Designing a nanobody against hydrogenase maturation factor HypA

Target, HypA from Desulfovibrionaceae: MHEMSIAQSLLTLVEQELQQRPGSRCTVIRVAHGTLANLVPEAFELAVEALTIGGPMQGVRLELRLVPLRIKCRSCGHEFEPEQKRLGPPLYPCPQCDEELGHTLVQGKELYLESLEIETD

Starting nanobody (VHH), numbered sequentially along the chain: QVQLQESGGGLVQAGGSLRLSCAASAAISNINLMGWYRQAPGKERAAAAAAFGGDDTAAADSVKGRFTISRDNAKNTVYLQMNSLKPEDTAVYYCAAFVRRGRIDVYWGQGTQVTVSS

Backbone model:
């Protein structure tokens, strides 16, 4: 589990951004996270709250956006969002051509700061 | 309700070490996160270090590399190992437990004084 470490790194980035804007404070932090990034949203929210007590970002809202898994079929090139069902081997049947293996990842591993809302005096 | 009891504070010379302890009154299966906070004279209480129930931890930049948080679940206790202490570390240190039950509830200990002399 790494939500505390991610939260600390994120808050460091936000603080660096705020240092360039004296008299401002961050009110909203927006983060995009992919299905395969292994971020647990509830733990991440708790980490941000715990790390901001008593600091300039106390009370900041955290907004999370899930980036869905998309893959590209190795045989026919069709891009699709596989069903996230529990299966035996991790098979992703292409809806176009029935190929099940060897697909490439289009998105779903992302973890990044998407935007901030900043309030100035 | 969770009751927290800090111990281990005291007077120490700069460069010295202390180990703070925080015992929780309840089994900690619903305690998602525990942390150490400090309040220096004239300042607001601020995070020093925090941990989830595993090895996922963070420390404030001012103490990173010097303070280490750890947990002993069998004893319902969280620790703060404080090394290379500086006069700037003089503060009342508070343990906190964060519990999510729909919303986040925060439980605080009474605090323990740490004084670092130059």
């Amino acid at each position: 589990m790494h939500e505390m470490s991610i939260a600390q790194s994120l808050l460091t980035l936000v603080e660096q951004e705020l240092q360039q804007r004296p008299g401002s404070r961050c009110t909203v932090i927006r983060v995009a996270h992919g299905t395969l990034a292994n971020l647990v949203p509830e733990a991440f929210e708790l980490a941000v709250e715990a790390l901001t007590i008593g600091g300039p970002m106390q009370g900041v809202r955290l907004e999370l956006r899930l980036v869905p898994l998309r893959i590209k079929c190795r045989s026919c090139g069709h891009e699709f969002e596989p069903e996230q069902k529990r299966l035996g081997p991790p098979l992703y049947p292409c809806p176009q051509c029935d190929e099940e293996l060897g697909h490439t990842l289009v998105q779903g591993k992302e973890l990044y700061l998407e935007s901030l809302e900043i309030e100035t005096d | 309700q969770v009751q927290l009891q800090e111990s281990g504070g005291g007077l120490v010379q700069a460069g010295g070490s202390l180990r703070l302890s925080c015992a929780a009154s309840a089994a900690i299966s619903n305690i998602n996160l525990m942390g150490w906070y400090r309040q220096a004279p004239g300042k607001e209480r601020a995070a020093a270090a925090a941990a989830f129930g595993g090895d996922d931890t963070a420390a404030a930049d001012s103490v990173k590399g010097r303070f280490t948080i750890s947990r002993d679940n069998a004893k319902n206790t969280v620790y703060l190992q404080m090394n290379s202490l500086k006069p700037e570390d003089t503060a009342v240190y508070y343990c906190a437990a964060f519990v999510r039950r729909g919303r986040i509830d925060v439980y605080w200990g009474q605090g323990t004084q740490v004084t670092v002399s130059s």

Every structure and binding outcome described here is computed, and none has been measured.

1. Q: What happens when the starting nanobody, our first baseline, takes L33→I in CDR1 and D56→Y in CDR2? A: It is predicted to bind far more weakly, and both replacements are dropped. In the baseline, binder L33 rests against target M4, L46 and A50, while binder D56 hydrogen-bonds to the target backbone at H2, E3 and M4. A bulky tyrosine may be unable to reproduce those bonds, but the variant has no reliable modelled placement to check.

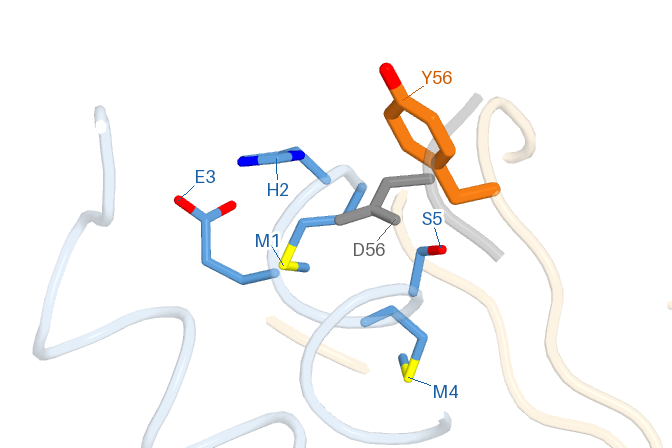
D56→Y beside target M1 to S5, with the old side chain gray, the new one orange and target residues blue. In every panel, a dashed line is a polar contact in that particular model; the text follows the consensus of the predictions, so the two can differ.

2. Q: How does the nanobody fare with A50→I and T57→D, both in CDR2? A: Predicted binding is about the same, so the baseline stays. Binder A50 touches only target M4, whereas isoleucine also reaches target A50 and L51. Binder position 57 merely grazes the target in either form. Elsewhere, binder E44 meets target G54 and binder R100 meets target E42. The contacts do not explain why this extra packing brings no gain.

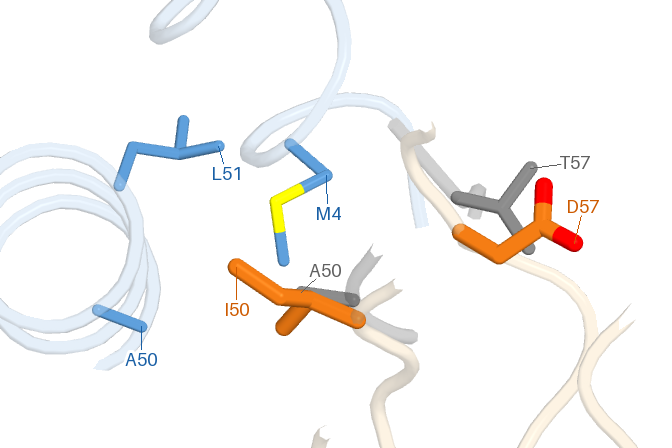
A50→I and T57→D with target M4, A50 and L51.

3. Q: What do D56→V and A58→N do in CDR2? A: This variant is predicted to bind much more weakly and is set aside. Its position on the target is uncertain. Valine has no side-chain group to replace the hydrogen bonds of binder D56, and asparagine puts a polar amide where binder A58 lies against target M4 and Q8. Either could be responsible.

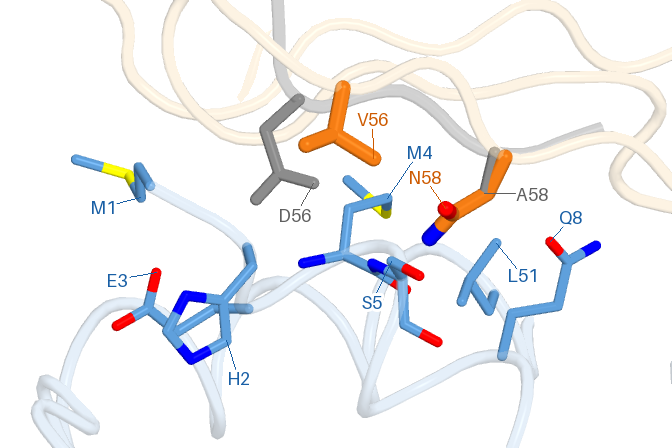
D56→V and A58→N overlaid on the baseline pose, with target M1 to S5, Q8 and L51.

4. Q: Suppose L33→K in CDR1 is paired with A50→W in CDR2: what follows? A: Far weaker binding is predicted, and neither is kept. Both original residues touch the greasy side chain of target M4. Lysine might bury a charge there and tryptophan might crowd the site, though no dependable model of the complex is available to show either.

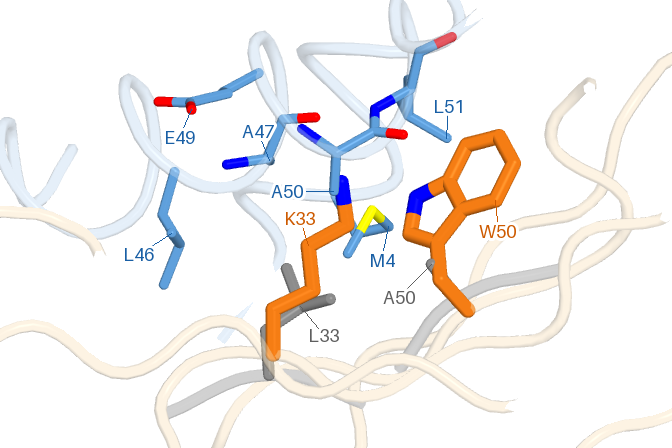
L33→K and A50→W overlaid on the baseline pose, near target M4, L46, A50 and L51.

5. Q: What about N32→F in CDR1 with A50→H in CDR2? A: The pair is predicted to bind far more weakly, leaving the baseline unchanged. Before the change, binder N32 leans on target L46 and binder A50 on target M4; afterward, the contacts cannot be assigned with confidence. Both replacements introduce rigid rings, and the polar ring of histidine may be a poor match for a nonpolar patch.

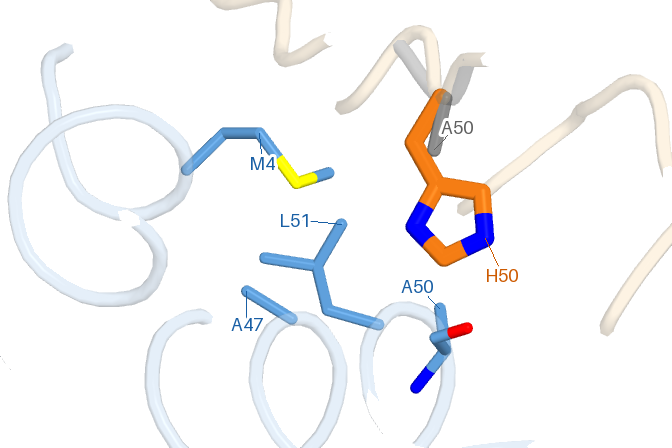
A50→H overlaid on the baseline pose, with target M4, A47, A50 and L51.

6. Q: How do F52→M and A58→L, both in CDR2, affect binding? A: The variant is predicted to bind more tightly and becomes the baseline. Methionine keeps the contacts that phenylalanine makes with target M4, A43, L46 and A47. Leucine retains target M4 and Q8 and extends to L51. Meanwhile, binder A50 slips away from target M4, and the backbone of binder A59 loses its hydrogen bond to target Q8. Wider hydrophobic coverage or a more adaptable fit may outweigh these losses, but neither replacement can be credited alone.

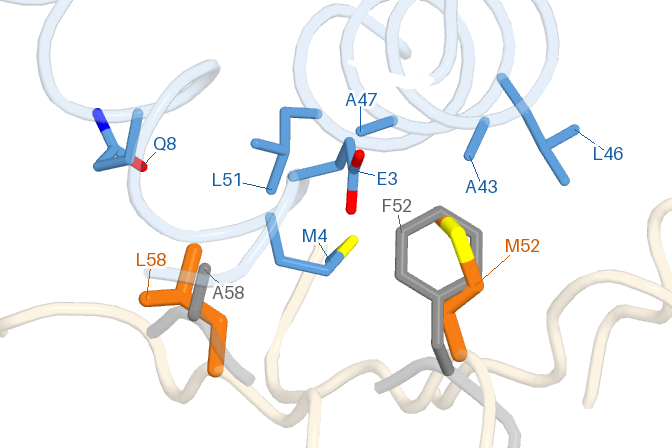
F52→M and A58→L with target M4, Q8, A43, L46, A47 and L51.

7. Q: With M52 and L58 now in the binder, what comes of D56→L in CDR2 and R100→K in CDR3? A: Binding is predicted to weaken, so both are discarded. Binder D56 bonds to the backbone of target E3 and M4, whereas leucine finds no lasting contact. Lysine preserves the salt bridge to target E45 but gives up arginine's packing against E42. Binder M52 and F98 also lose target L46, and binder L58 loses target Q8, although binder I104 gains target E45. Removing the polar anchor may loosen the wider interface.

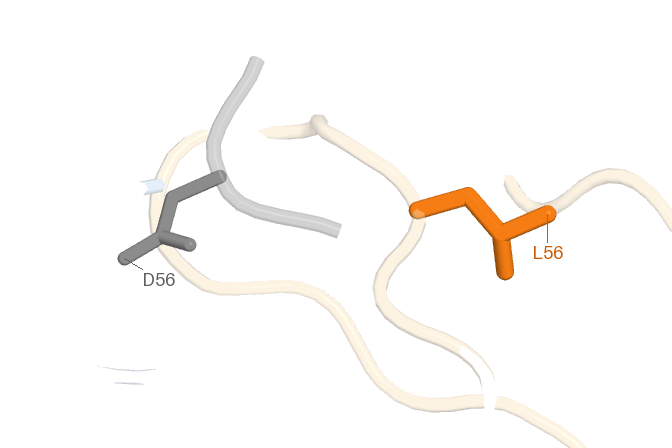
D56→L with the old binder overlaid on the new pose and no target residue near enough to draw.

8. Q: What is the effect of D56→Q in CDR2 together with F98→I in CDR3? A: The result is predicted to bind far more weakly and is not carried forward. In the baseline, the ring of binder F98 spans target L46, A50 and I53. Isoleucine may cover less of that surface, and glutamine, though polar, may be too long for aspartate's bonding geometry. Without a trustworthy pose, both ideas remain inferences.

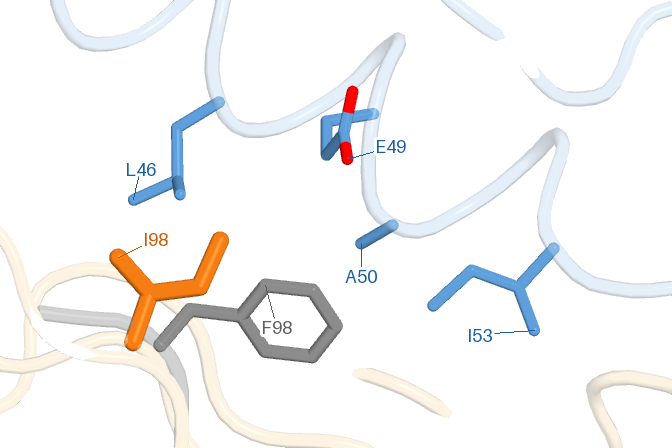
F98→I overlaid on the baseline pose, with target L46, E49, A50 and I53.

9. Q: Where do L33→A in CDR1 and M52→L in CDR2 lead? A: They lead to much weaker predicted binding, and the baseline holds. Binder L33 and M52 both touch target M4 and L46, bridging the target's N-terminal end and a later helix. Alanine could leave a gap, and branched leucine could fit differently from methionine. The variant cannot be placed well enough to tell.

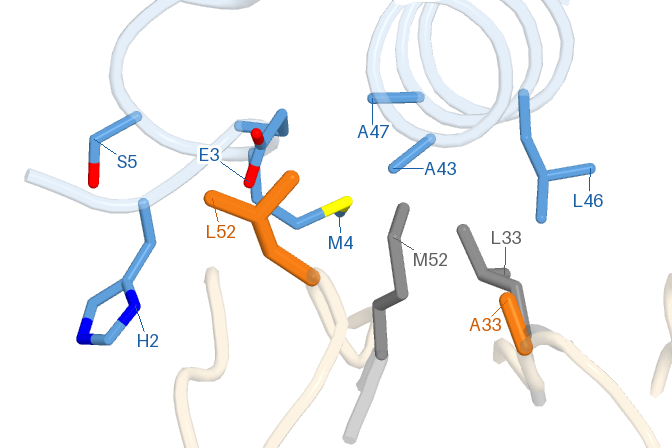
M52→L and L33→A overlaid on the baseline pose, near target M4, A43, L46 and A47.

10. Q: What if the binder takes L33→F in CDR1 and D56→G in CDR2? A: It is predicted to bind far more weakly, and neither replacement stays. No convincing bound arrangement emerges. Phenylalanine may be too large for leucine's place among target M4, L46 and A50, while glycine removes the side chain that sits against the target's N-terminal backbone.

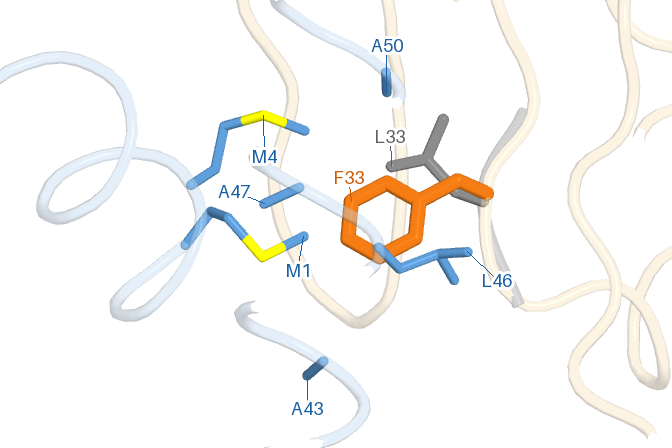
L33→F with target M1, M4, A43, L46, A47 and A50.

11. Q: How does L33→I in CDR1 combine with A50→F in CDR2? A: This variant is predicted to bind more weakly and is passed over. Phenylalanine reaches target M4, A50 and L51, where alanine only brushes M4. However, binder I33 keeps only target L46, giving up M4 and A50, and binder M52 and F98 both lose target L46. Isoleucine branches closer to the backbone than leucine and may fit less well, or the new ring may displace its neighbors.

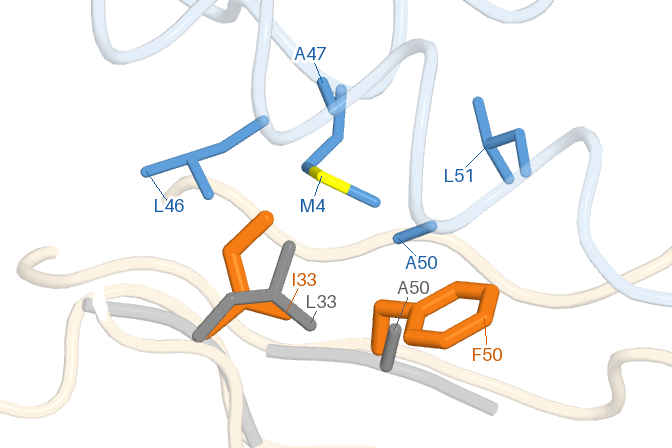
L33→I and A50→F with target M4, L46, A47, A50 and L51.

12. Q: What happens with S29→F in CDR1 and L58→M in CDR2? A: Tighter binding is predicted, and both join the baseline. Binder position 29 makes no persistent target contact before or after. Methionine touches target M4, Q8 and L51 just as leucine does, and the backbone hydrogen bond from binder A59 to target Q8 returns. The unbranched chain may let this stretch settle closer, although an indirect effect of binder F29 cannot be excluded.

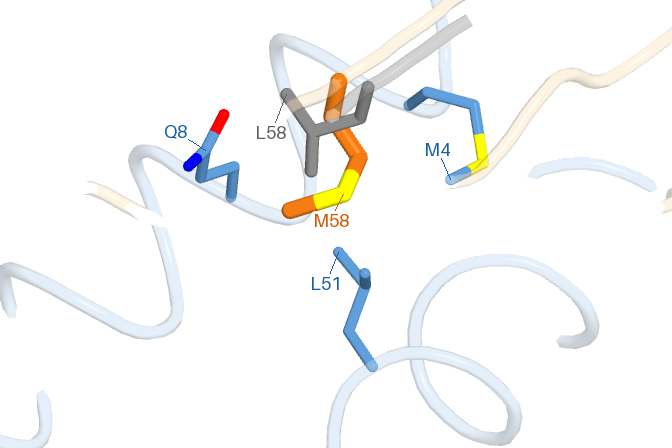
L58→M with target M4, Q8 and L51.

13. Q: What do F98→Y and R100→L do in CDR3? A: The variant is predicted to bind much more weakly, so both are rejected. Its contacts are unresolved, but leucine cannot form the salt bridge that binder R100 makes with target E45. Tyrosine also adds a hydroxyl to a ring lying against nonpolar target L46, A50 and I53, which could be costly if it finds no partner.

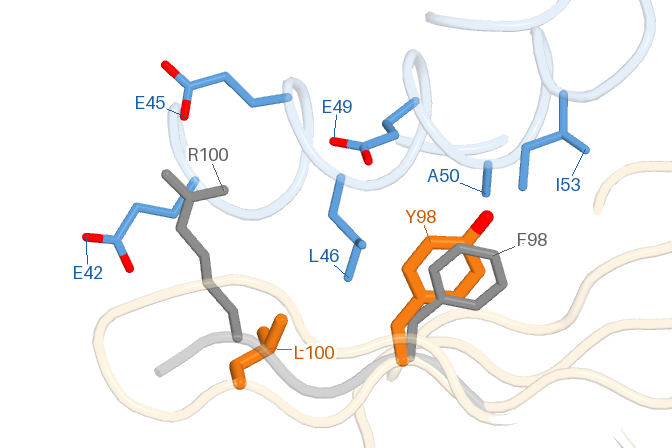
F98→Y and R100→L overlaid on the baseline pose, near target E42, E45, L46, A50 and I53.

14. Q: How does the binder respond to A50→L and D56→N in CDR2? A: It is predicted to bind more tightly, making this the new baseline. Leucine turns a glancing contact with target M4 into packing against target M4, A50 and L51. Asparagine no longer packs against target M4, but keeps the hydrogen bonds to the E3 and M4 backbone and adds one to target E3 itself. Similar in size to aspartate but neutral, it plausibly preserves the anchor while relieving repulsion from that glutamate. The share owed to each replacement is unknown.

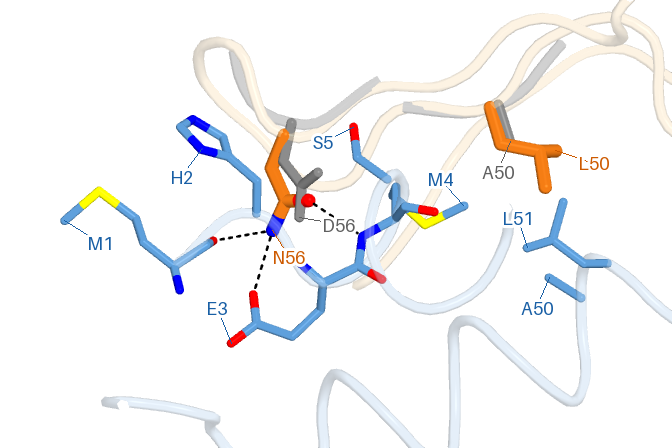
D56→N and A50→L with target M1 to S5, A50 and L51.

15. Q: What follows from L50→A in CDR2 and F98→R in CDR3? A: Predicted binding is far weaker, and the binder keeps L50 and F98. The variant lacks a reliable pose. Alanine presumably surrenders leucine's reach to target A50 and L51, while arginine brings a charge to the patch formed by target L46, A50 and I53. Earlier baselines dock with alanine at binder position 50, which casts more suspicion on arginine.

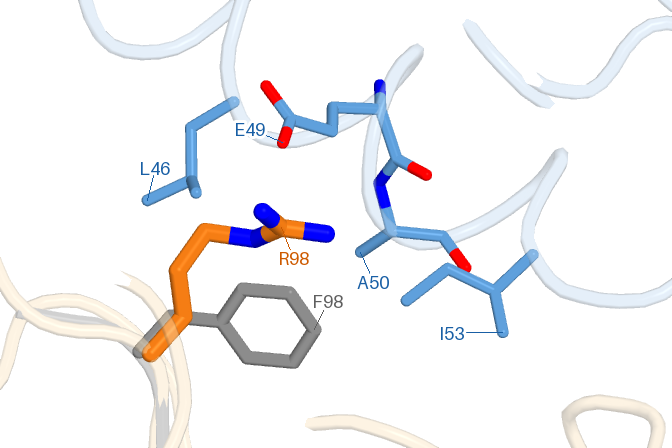
F98→R overlaid on the baseline pose, with target L46, E49, A50 and I53.

16. Q: What is the result of L50→T and D55→T in CDR2? A: The nanobody is predicted to bind far more weakly, and the baseline stands. Binder T50 only skims target M4 and L51, where leucine packs against both and target A50. Binder D55 touches and hydrogen-bonds to target H2, whereas T55 has no stable partner. The bond between binder A59 and target Q8 also disappears. Lost packing and lost hydrogen bonds may both contribute.

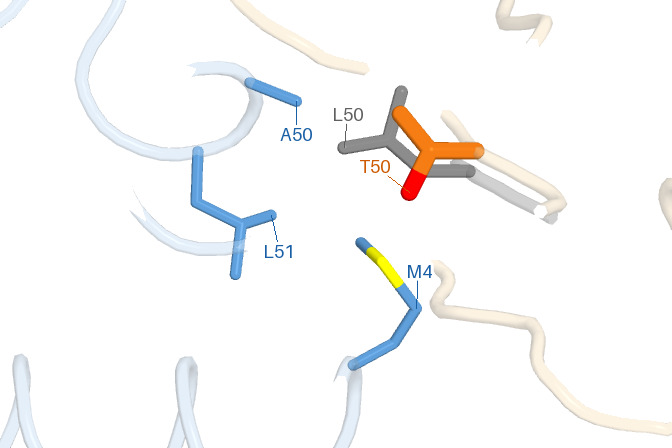
L50→T with target M4, A50 and L51.

The best design overall is variant 14, which carries S29→F, A50→L, F52→M, D56→N and A58→M relative to the start. It is predicted to bind far more tightly than the starting nanobody, with moderate confidence in the modelled interface.

Final sequence: QVQLQESGGGLVQAGGSLRLSCAASAAIFNINLMGWYRQAPGKERAAAALAMGGDNTMAADSVKGRFTISRDNAKNTVYLQMNSLKPEDTAVYYCAAFVRRGRIDVYWGQGTQVTVSS

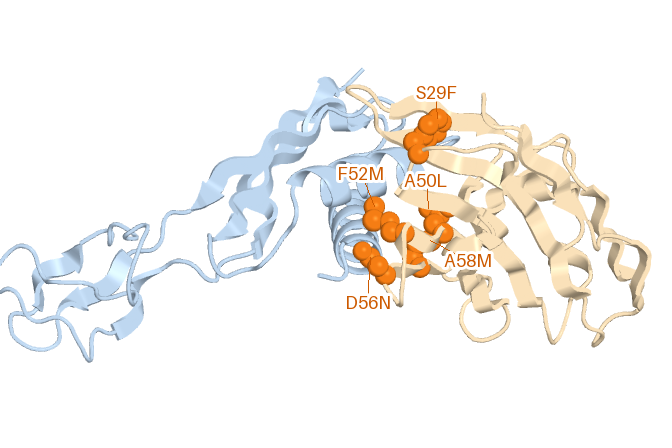
The whole final complex, with the target pale blue, the binder pale orange and side chains that differ from the start as orange spheres.

The predictions favor a binder that covers the hydrophobic surface formed by target M4, L46, A47, A50, L51 and I53. In CDR2, that means medium-sized nonpolar side chains: leucine at 50 and methionine at 52 and 58. Binder L33 and F98 complete the cover, supported by framework Y37 and W108 against target I53. Every variant that alters binder position 33 or 98 is predicted to bind more weakly.

Around this core, the predictions favor well-placed polar groups. Binder position 56 suits a short hydrogen-bonding side chain against the target's N-terminal backbone, preferably neutral asparagine beside target E3. The favored design also pairs binder D55 with target H2, the backbone of binder A59 with target Q8, and positively charged binder R100 with target E45.

The computed results argue against charged or polar groups in the core, aromatic rings at binder position 50, and nonpolar, longer or absent side chains at binder position 56. Because the replacements all come in pairs, these preferences are inferred from patterns across variants and are not isolated effects.